# Recognition of a helical site on ribosome-associated protein by a nanobody

A glutamate lay at the heart of the site, on a helix of ribosome-associated protein, where all three binding loops of a nanobody approached it or its neighbours. Every structure and binding outcome described here came from computation, with no experimental measurement behind it.

Target sequence: MSAKKEIQNLNNRIDKYKHKLAAAIERRDQSIIHQFEREMAKLEKQVAQLKHKESYDLNKERKELSDKPFSRPITKQEQADMGQLKRRVKGLVVVHPLTKLGKALRVDEVTGFADKEF

Starting nanobody: QVQLQESGGGLVQAGGSLRLSCAASGRISSFQRIGWYRQAPGKERELVATIVNSVTEVYADSVRGRFTIARDNAKNTVYLQMNSLNPEDTAVYYCNAVKTGRRPEDDAEYWGQGTQVTVSS

The predicted pose of the binder on its target:
Amino acid sequence: MSAKKEIQNLNNRIDKYKHKLAAAIERRDQSIIHQFEREMAKLEKQVAQLKHKESYDLNKERKELSDKPFSRPITKQEQADMGQLKRRVKGLVVVHPLTKLGKALRVDEVTGFADKEF
Amino acid sequence: QVQLQESGGGLVQAGGSLRLSCAASGRISSFQRIGWYRQAPGKERELVATIVNSVTEVYADSVRGRFTIARDNAKNTVYLQMNSLNPEDTAVYYCNAVKTGRRPEDDAEYWGQGTQVTVSS
Repeated sequence: MSAKKEIQNLNNRIDKYKHKLAAAIERRDQSIIHQFEREMAKLEKQVAQLKHKESYDLNKERKELSDKPFSRPITKQEQADMGQLKRRVKGLVVVHPLTKLGKALRVDEVTGFADKEF
Repeated sequence: QVQLQESGGGLVQAGGSLRLSCAASGRISSFQRIGWYRQAPGKERELVATIVNSVTEVYADSVRGRFTIARDNAKNTVYLQMNSLNPEDTAVYYCNAVKTGRRPEDDAEYWGQGTQVTVSS
């Protein structure tokens, strides 16, 4: 299960508690208010832990990317036609704006993982 | 011991906006709930919006989508942005904070003195 999907599921459960809590507050049902506050706090903590882990993982990948031997900016021609970039790096292991990691890190460069210029 | 001070109320035309502020004398992150109630003449005080567990915003149905609650921990202040106001929103708005005890009967509740919001047609 991806962290993104798990976070969405947790947020959906929190949203259900928001409505129940509003009603309990209007009824002044203090025991139920306490119960829902505790349950929401558990879910909120789980969301925070997953987001923290996701941020930590992305920062680790950013560091690893910065250590690669070859990196260059996307050219103006490539910005206008990303097919040119794909053709130039075909067969190479790279990170660029259209790769999964490149999108996650919002890069504007192409970075190679092998000791070969491109 | 905790003091809550509202500000930002006033007279506004229907369709207009206002932003209320509630300054707290203590750390607002220490409250299990901090937010806003309102009371119109002849009616019971009702929930408007509250922040629960310092992270979760809870709204009454009558204001959902029009009002937004927010906090600024550095200023120990909670805000209520009220948009698309109508005459039915006319009320005294009270800041409310709750610090949860071990048992429900041990909860500590704090209220501000209120700020008047009047929405003219």

Residues are numbered sequentially along each chain, without an antibody numbering scheme. The target's Glu37 formed a salt bridge with the nanobody's Arg33 in CDR1. CDR2 reached target Lys18, Leu21, Ala22, Met40 and Glu44, CDR3 lay against target His34, and framework Leu47 rested on target Ala22 and Ile25. Every replacement was made in the nanobody, and each candidate was compared with its parent, the best design up to that point.

## p.Thr100Ser

Thr100 in CDR3 rested against target His34. With serine in its place, computed binding was essentially unchanged, and the parent was kept. Ser100 only grazed His34 and Glu37, suggesting that the threonine methyl group had contributed little.

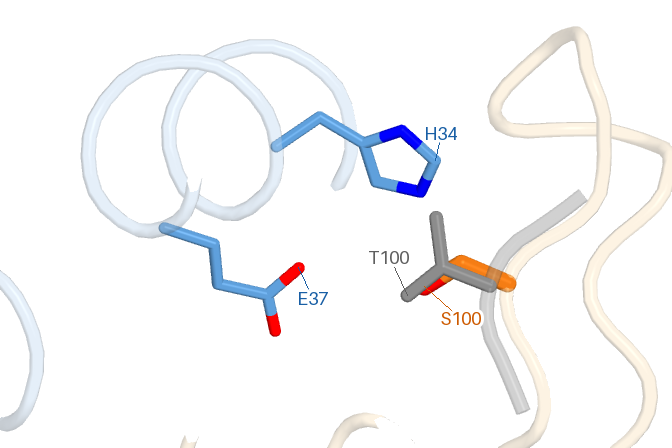
The p.Thr100Ser replacement beside target His34 and Glu37, with the old side chain in gray, the new one in orange and target residues in blue. Each close-up shows one of several predicted models, with close polar atoms joined by dashes; only those that persist from model to model count as bonds in the text.

## p.Thr100Arg

The same threonine, lying against target His34, was next exchanged for arginine. Computed binding went up, and this candidate became the parent. Arg100 preserved the His34 contact and added a salt bridge to target Glu37. Its length and positive charge probably let it exploit a carboxylate that threonine and serine could not pair with in this way.

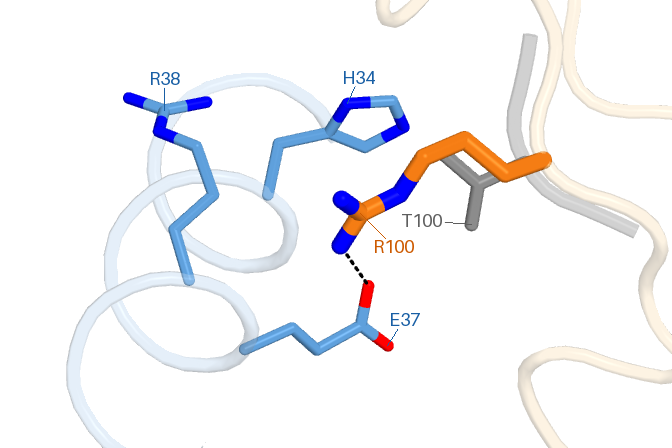
The p.Thr100Arg replacement with target His34, Glu37 and Arg38.

## p.Asn53Gln

Asn53 in CDR2 made hydrogen bonds to target Glu44 and the backbone of target Glu37. Lengthening it to glutamine left computed binding about level, so the parent stayed. Gln53 lost those bonds and merely brushed Glu37 and Ala41. Nanobody Val55 also left Glu44, while Leu47 gained contact with target Glu26. Either the bonds were worth little or the new contact offset their loss.

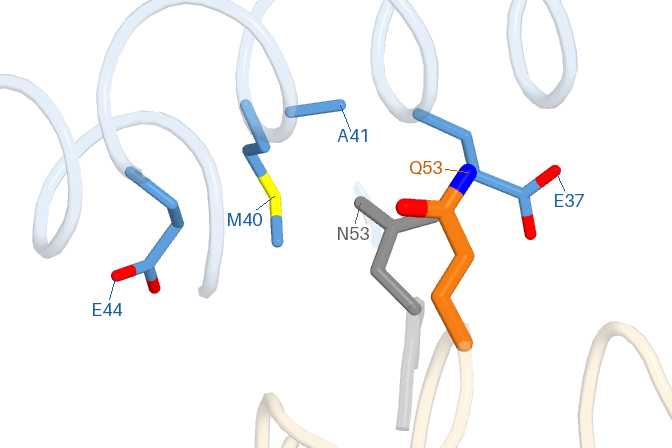
The p.Asn53Gln replacement with target Glu37, Met40, Ala41 and Glu44.

## p.Arg33Phe, p.Asn53Val and p.Arg100Asn

Arg33 and Arg100 both formed salt bridges with target Glu37 and touched target Ile25 and His34, respectively, while Asn53 bonded to Glu44 and the Glu37 backbone. When all three were replaced, computed binding went down, and the candidate was dropped.

The nanobody shifted on the target. Phe33 lay against Ile25 and Arg28, Asn100 hydrogen-bonded to His34, and Val53 had no lasting partner. New bonds from nanobody Gln32 to target Gln30 and from nanobody Tyr37 to target Arg28 evidently did not compensate. Losing the charge pairing at Glu37 was a likely cause, though no replacement was isolated.

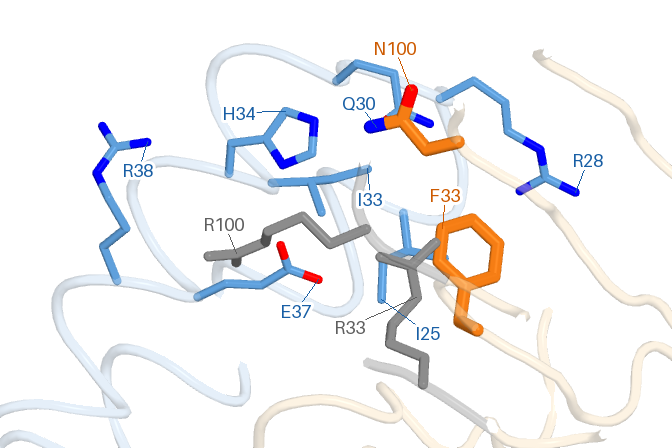
The p.Arg33Phe and p.Arg100Asn replacements among target residues including Ile25, Arg28, His34 and Glu37.

## p.Thr50Gly, p.Val55Leu and p.Gly101Ala

In CDR2, Thr50 skimmed target Ile25 and Val55 leaned on target Glu44, while Gly101 in CDR3 lightly touched target His34. Replacing them together sent computed binding down, and the parent was retained. Leu55 and Ala101 kept their predecessors' contacts, but Gly50 made none, and nanobody Val58 lost target Ala22. Looser packing near Ala22 and Ile25 may have been responsible.

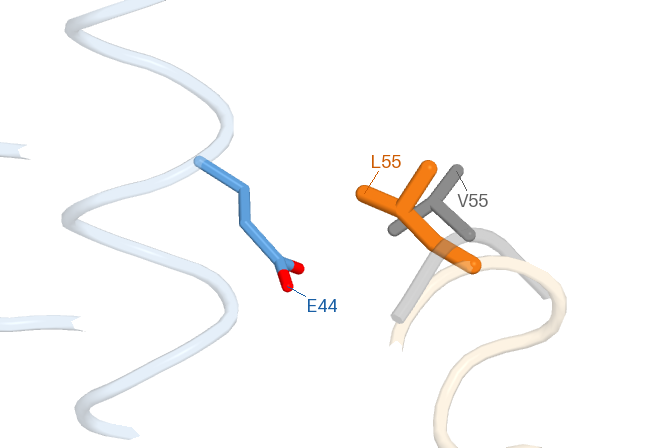
The p.Val55Leu replacement beside target Glu44.

## p.Asp107His

Asp107 in CDR3 sat against target His34 and hydrogen-bonded to it. Histidine here made no appreciable difference to computed binding and was not adopted. His107 had no persistent target contact. Elsewhere, nanobody Tyr37 reached target Ile25, Val52 traded target Glu37 for Met40, and Pro104 left target Gln30. The bond to His34 appeared dispensable.

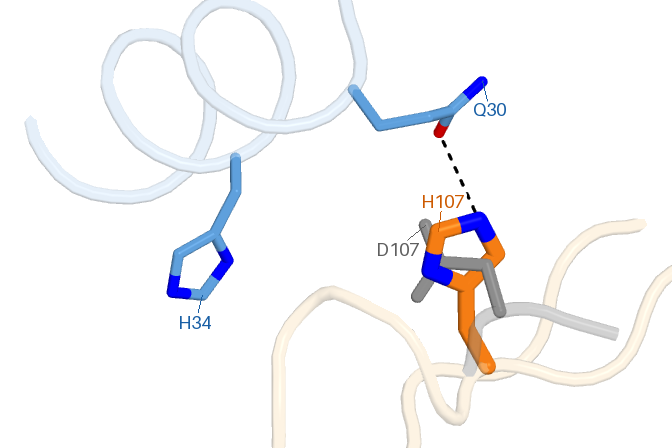
The p.Asp107His replacement with target Gln30 and His34.

## p.Gln32Glu, p.Val58Asp and p.Pro104Val

Gln32 in CDR1 touched target Glu37, Val58 in CDR2 covered target Lys18 and Ala22, and Pro104 in CDR3 met target Gln30, Ser31 and His34. With these three replaced, computed binding went down sharply, and the candidate was discarded. It could not be placed reliably on the target. Glu32 might have repelled Glu37, and Asp58 would have put a charge on a nonpolar contact, but their effects could not be separated.

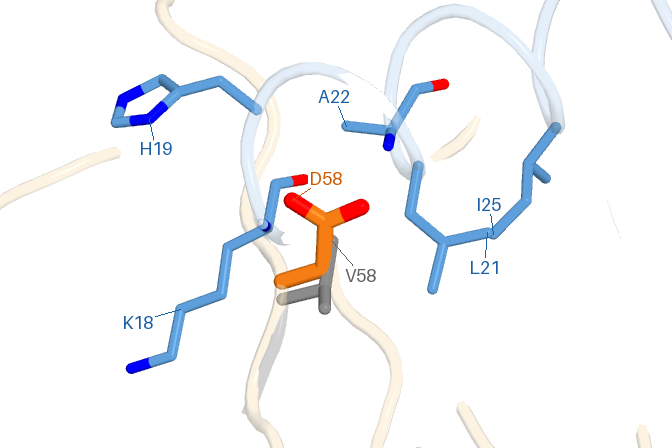
The p.Val58Asp replacement laid onto the parent's pose, with target Lys18, His19, Leu21, Ala22 and Ile25.

## p.Gln32Lys

Gln32, which lay against target Glu37, was then changed alone to lysine. Computed binding went down steeply, leaving the parent in place. No dependable binding arrangement emerged, so contacts could not explain the result. Although lysine seemed to complement Glu37, the nanobody's Arg33 and Arg100 already engaged that residue, and another positive charge may have crowded them.

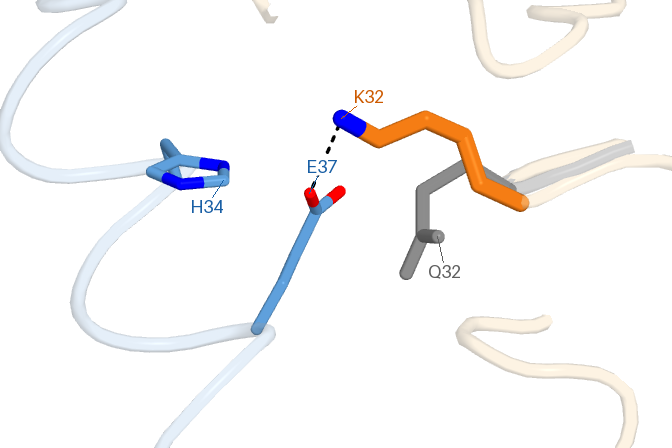
The p.Gln32Lys replacement with target His34 and Glu37.

## p.Thr50Met, p.Thr56Tyr and p.Pro104His

Thr50 grazed target Ile25, and Pro104 contacted target Gln30, Ser31 and His34. Thr56 in CDR2 touched target Lys18 and Met40 and hydrogen-bonded to Glu44. Enlarging all three brought computed binding far down, and none was carried forward. The model found no convincing placement. Excess bulk under CDR2 was a plausible cause, though an unproven one.

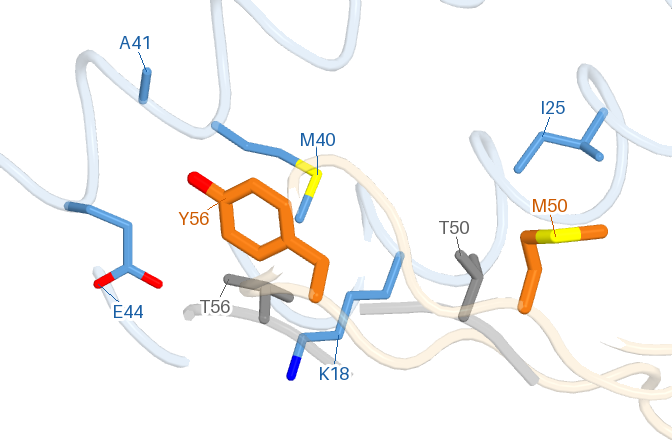
The p.Thr56Tyr and p.Thr50Met replacements with target Lys18, Ile25, Met40, Ala41 and Glu44.

## p.Val52Phe, p.Thr56Gln and p.Arg100Leu

Val52 in CDR2 lay against target Leu21 and Glu37, Thr56 met target Lys18, Met40 and Glu44, and Arg100 engaged target His34 and Glu37. After their replacement, computed binding went down by a wide margin, so the parent stood. The nanobody's position became uncertain. Leucine could not form the arginine's salt bridge, and the larger CDR2 side chains may have fitted poorly.

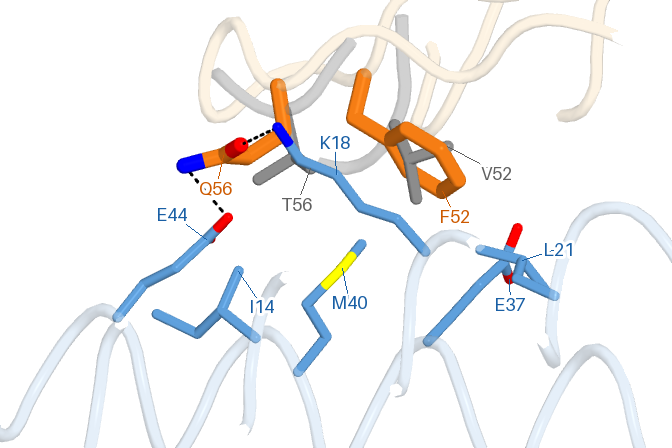
The p.Thr56Gln and p.Val52Phe replacements among target residues including Lys18, Leu21, Met40 and Glu44.

## p.Pro104Leu

Pro104, in contact with target Gln30, Ser31 and His34, was exchanged for leucine alone. Computed binding held roughly steady, and proline was retained. Leu104 touched only His34, implying that neither the proline ring nor its other contacts were essential.

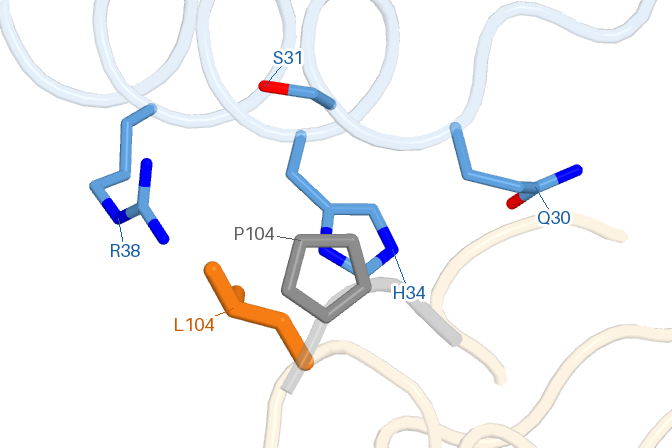
The p.Pro104Leu replacement with target Gln30, Ser31, His34 and Arg38.

## p.Val52Glu, p.Glu57His and p.Arg103His

Val52 contacted target Leu21 and Glu37, while Glu57 in CDR2 brushed target Lys18 and Arg103 in CDR3 brushed target His34. This combination drove computed binding far down and was set aside. No credible complex was obtained. A carboxylate between nonpolar Leu21 and acidic Glu37 looked unfavourable, although the histidines could also have contributed.

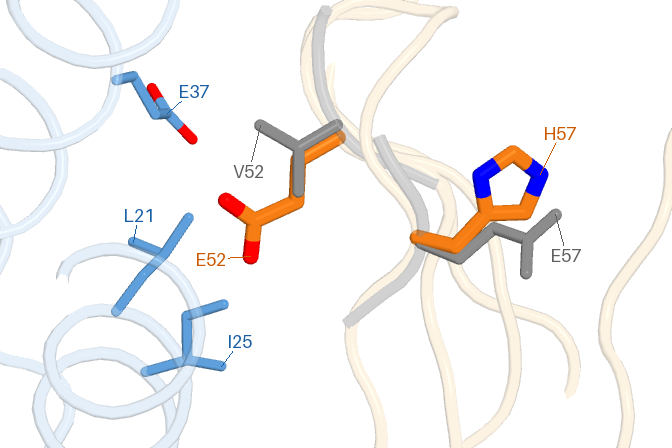
The p.Val52Glu and p.Glu57His replacements laid onto the parent's pose, with target Leu21, Ile25 and Glu37.

## p.Thr56Ser, p.Glu57Thr and p.Glu105Gly

Thr56 touched target Lys18 and Met40 and bonded to Glu44, Glu57 skimmed Lys18, and Glu105 in CDR3 had no regular partner. With all three shortened, computed binding went up greatly, and this candidate became the parent.

Ser56 kept the hydrogen bond to Glu44 but gave up the other contacts, and Thr57 bonded to Lys18 through its backbone. Gly105 remained out of contact, and nanobody Val52 left target Glu37. Smaller side chains may have let CDR2 settle better against the target, and removing negative charge or freeing CDR3 may also have helped. The gain could be credited only to the set.

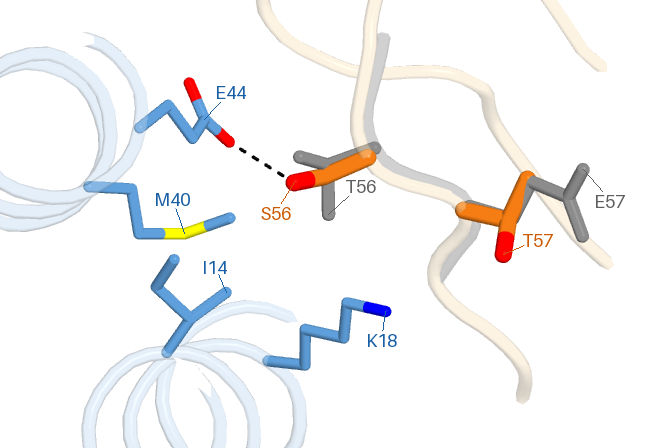
The p.Thr56Ser and p.Glu57Thr replacements with target Ile14, Lys18, Met40 and Glu44.

## p.Val58Ala

Val58 covered target Lys18 and Ala22 in the new parent. Trimming it to alanine made computed binding go down, so valine was kept. Ala58 lost Ala22 and scarcely reached Lys18. The branched side chain had probably filled a nonpolar space that a methyl group could not.

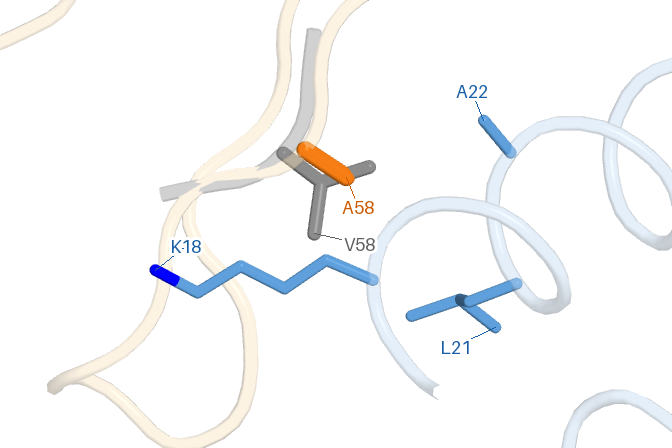
The p.Val58Ala replacement with target Lys18, Leu21 and Ala22.

## p.Asp107Gly

Asp107 still hydrogen-bonded to target His34. When its side chain was removed, computed binding hardly moved, and the parent remained. Gly107 made no stable contact, and nanobody Arg33, Arg64 and Arg100 lost packing against target Ile25, His19 and His34, respectively. As with histidine here, the missing bond seemed to cost little.

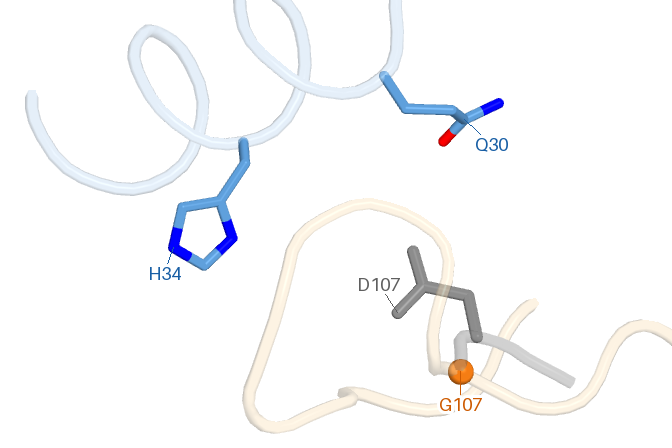
The p.Asp107Gly replacement with target Gln30 and His34.

## p.Arg33Lys, p.Thr57Asp and p.Val58Ala

Arg33 touched target Ile25 and paired with Glu37, Thr57 bonded through its backbone to target Lys18, and Val58 covered Lys18 and Ala22. Computed binding went down heavily when all three were replaced, and the candidate was rejected. Its placement was unreliable. Since p.Val58Ala alone had cost less, lysine's different geometry at 33 or the return of an acid at 57 probably added to the loss.

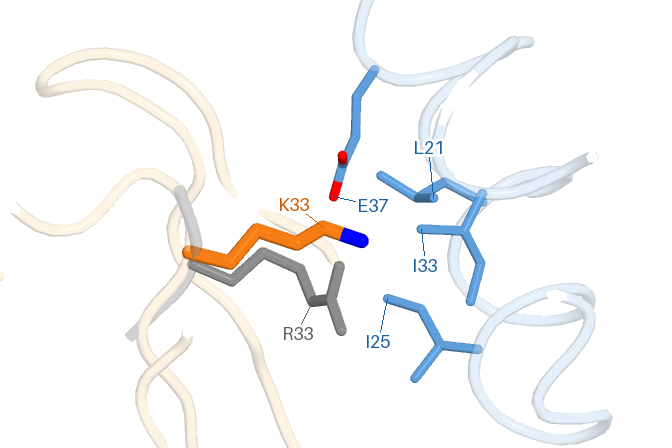
The p.Arg33Lys replacement laid onto the parent's pose, with target Leu21, Ile25, Ile33 and Glu37.

## p.Pro104Asp

In this parent, Pro104 only grazed target His34. Aspartate left computed binding about where it was and was not carried forward. Asp104 lay against His34 and hydrogen-bonded to it, again suggesting that a bond to this histidine brought little net benefit.

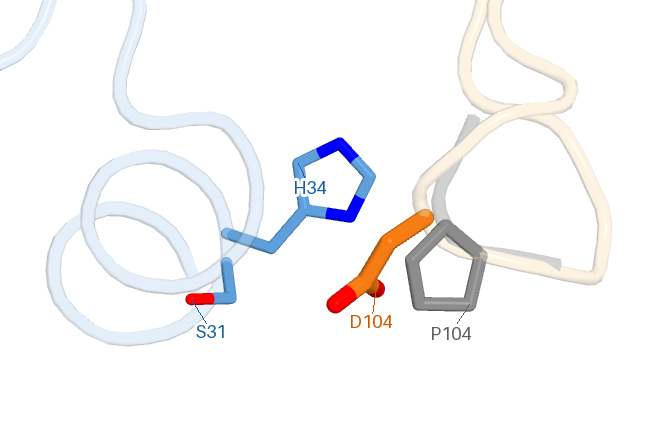
The p.Pro104Asp replacement with target Ser31 and His34.

## The final design and what the target favoured

The best design carried p.Thr56Ser, p.Glu57Thr, p.Arg100 in place of the original threonine, and p.Glu105Gly. Its computed binding was far above that of the starting nanobody, although the interface was modelled with only moderate confidence.

Final nanobody: QVQLQESGGGLVQAGGSLRLSCAASGRISSFQRIGWYRQAPGKERELVATIVNSVSTVYADSVRGRFTIARDNAKNTVYLQMNSLNPEDTAVYYCNAVKRGRRPGDDAEYWGQGTQVTVSS

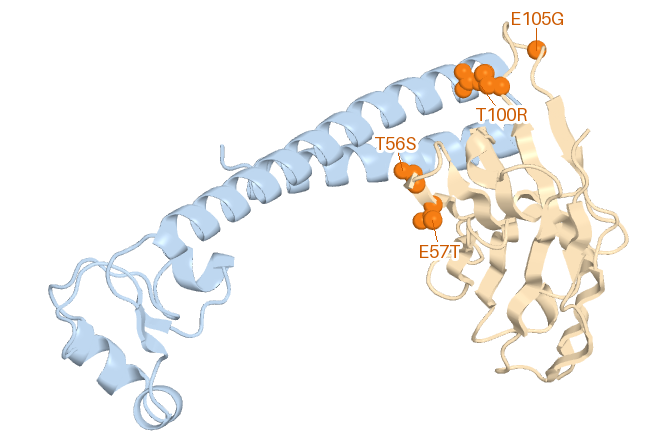
The final complex, with the target in pale blue, the nanobody in pale orange and the side chains that differ from the start as orange spheres.

The predictions favoured arginines at nanobody positions 33 and 100 to pair with target Glu37, even though Arg100 lay near the like charge of target Arg38. Beside them, neutral Gln32 was preferred to lysine. In CDR2, they favoured Val58 against target Lys18 and Ala22, with small hydroxyl-bearing residues at 56 and 57 bonding to target Glu44 by side chain and Lys18 by backbone, a pair tested only alongside Gly105. Nanobody Leu47 and Val52 supplied nonpolar contact with target Leu21, Ala22 and Ile25. Positions 104 and 107, near target His34, tolerated varied side chains, and position 53 accepted glutamine.

The predictions argued most directly against lysine at 32 and against shrinking Val58 to alanine. On the weaker evidence of combined replacements, they also disfavoured removing the arginines at Glu37, placing bulky residues at 50, 52 or 56, and putting acids at 52 or 58.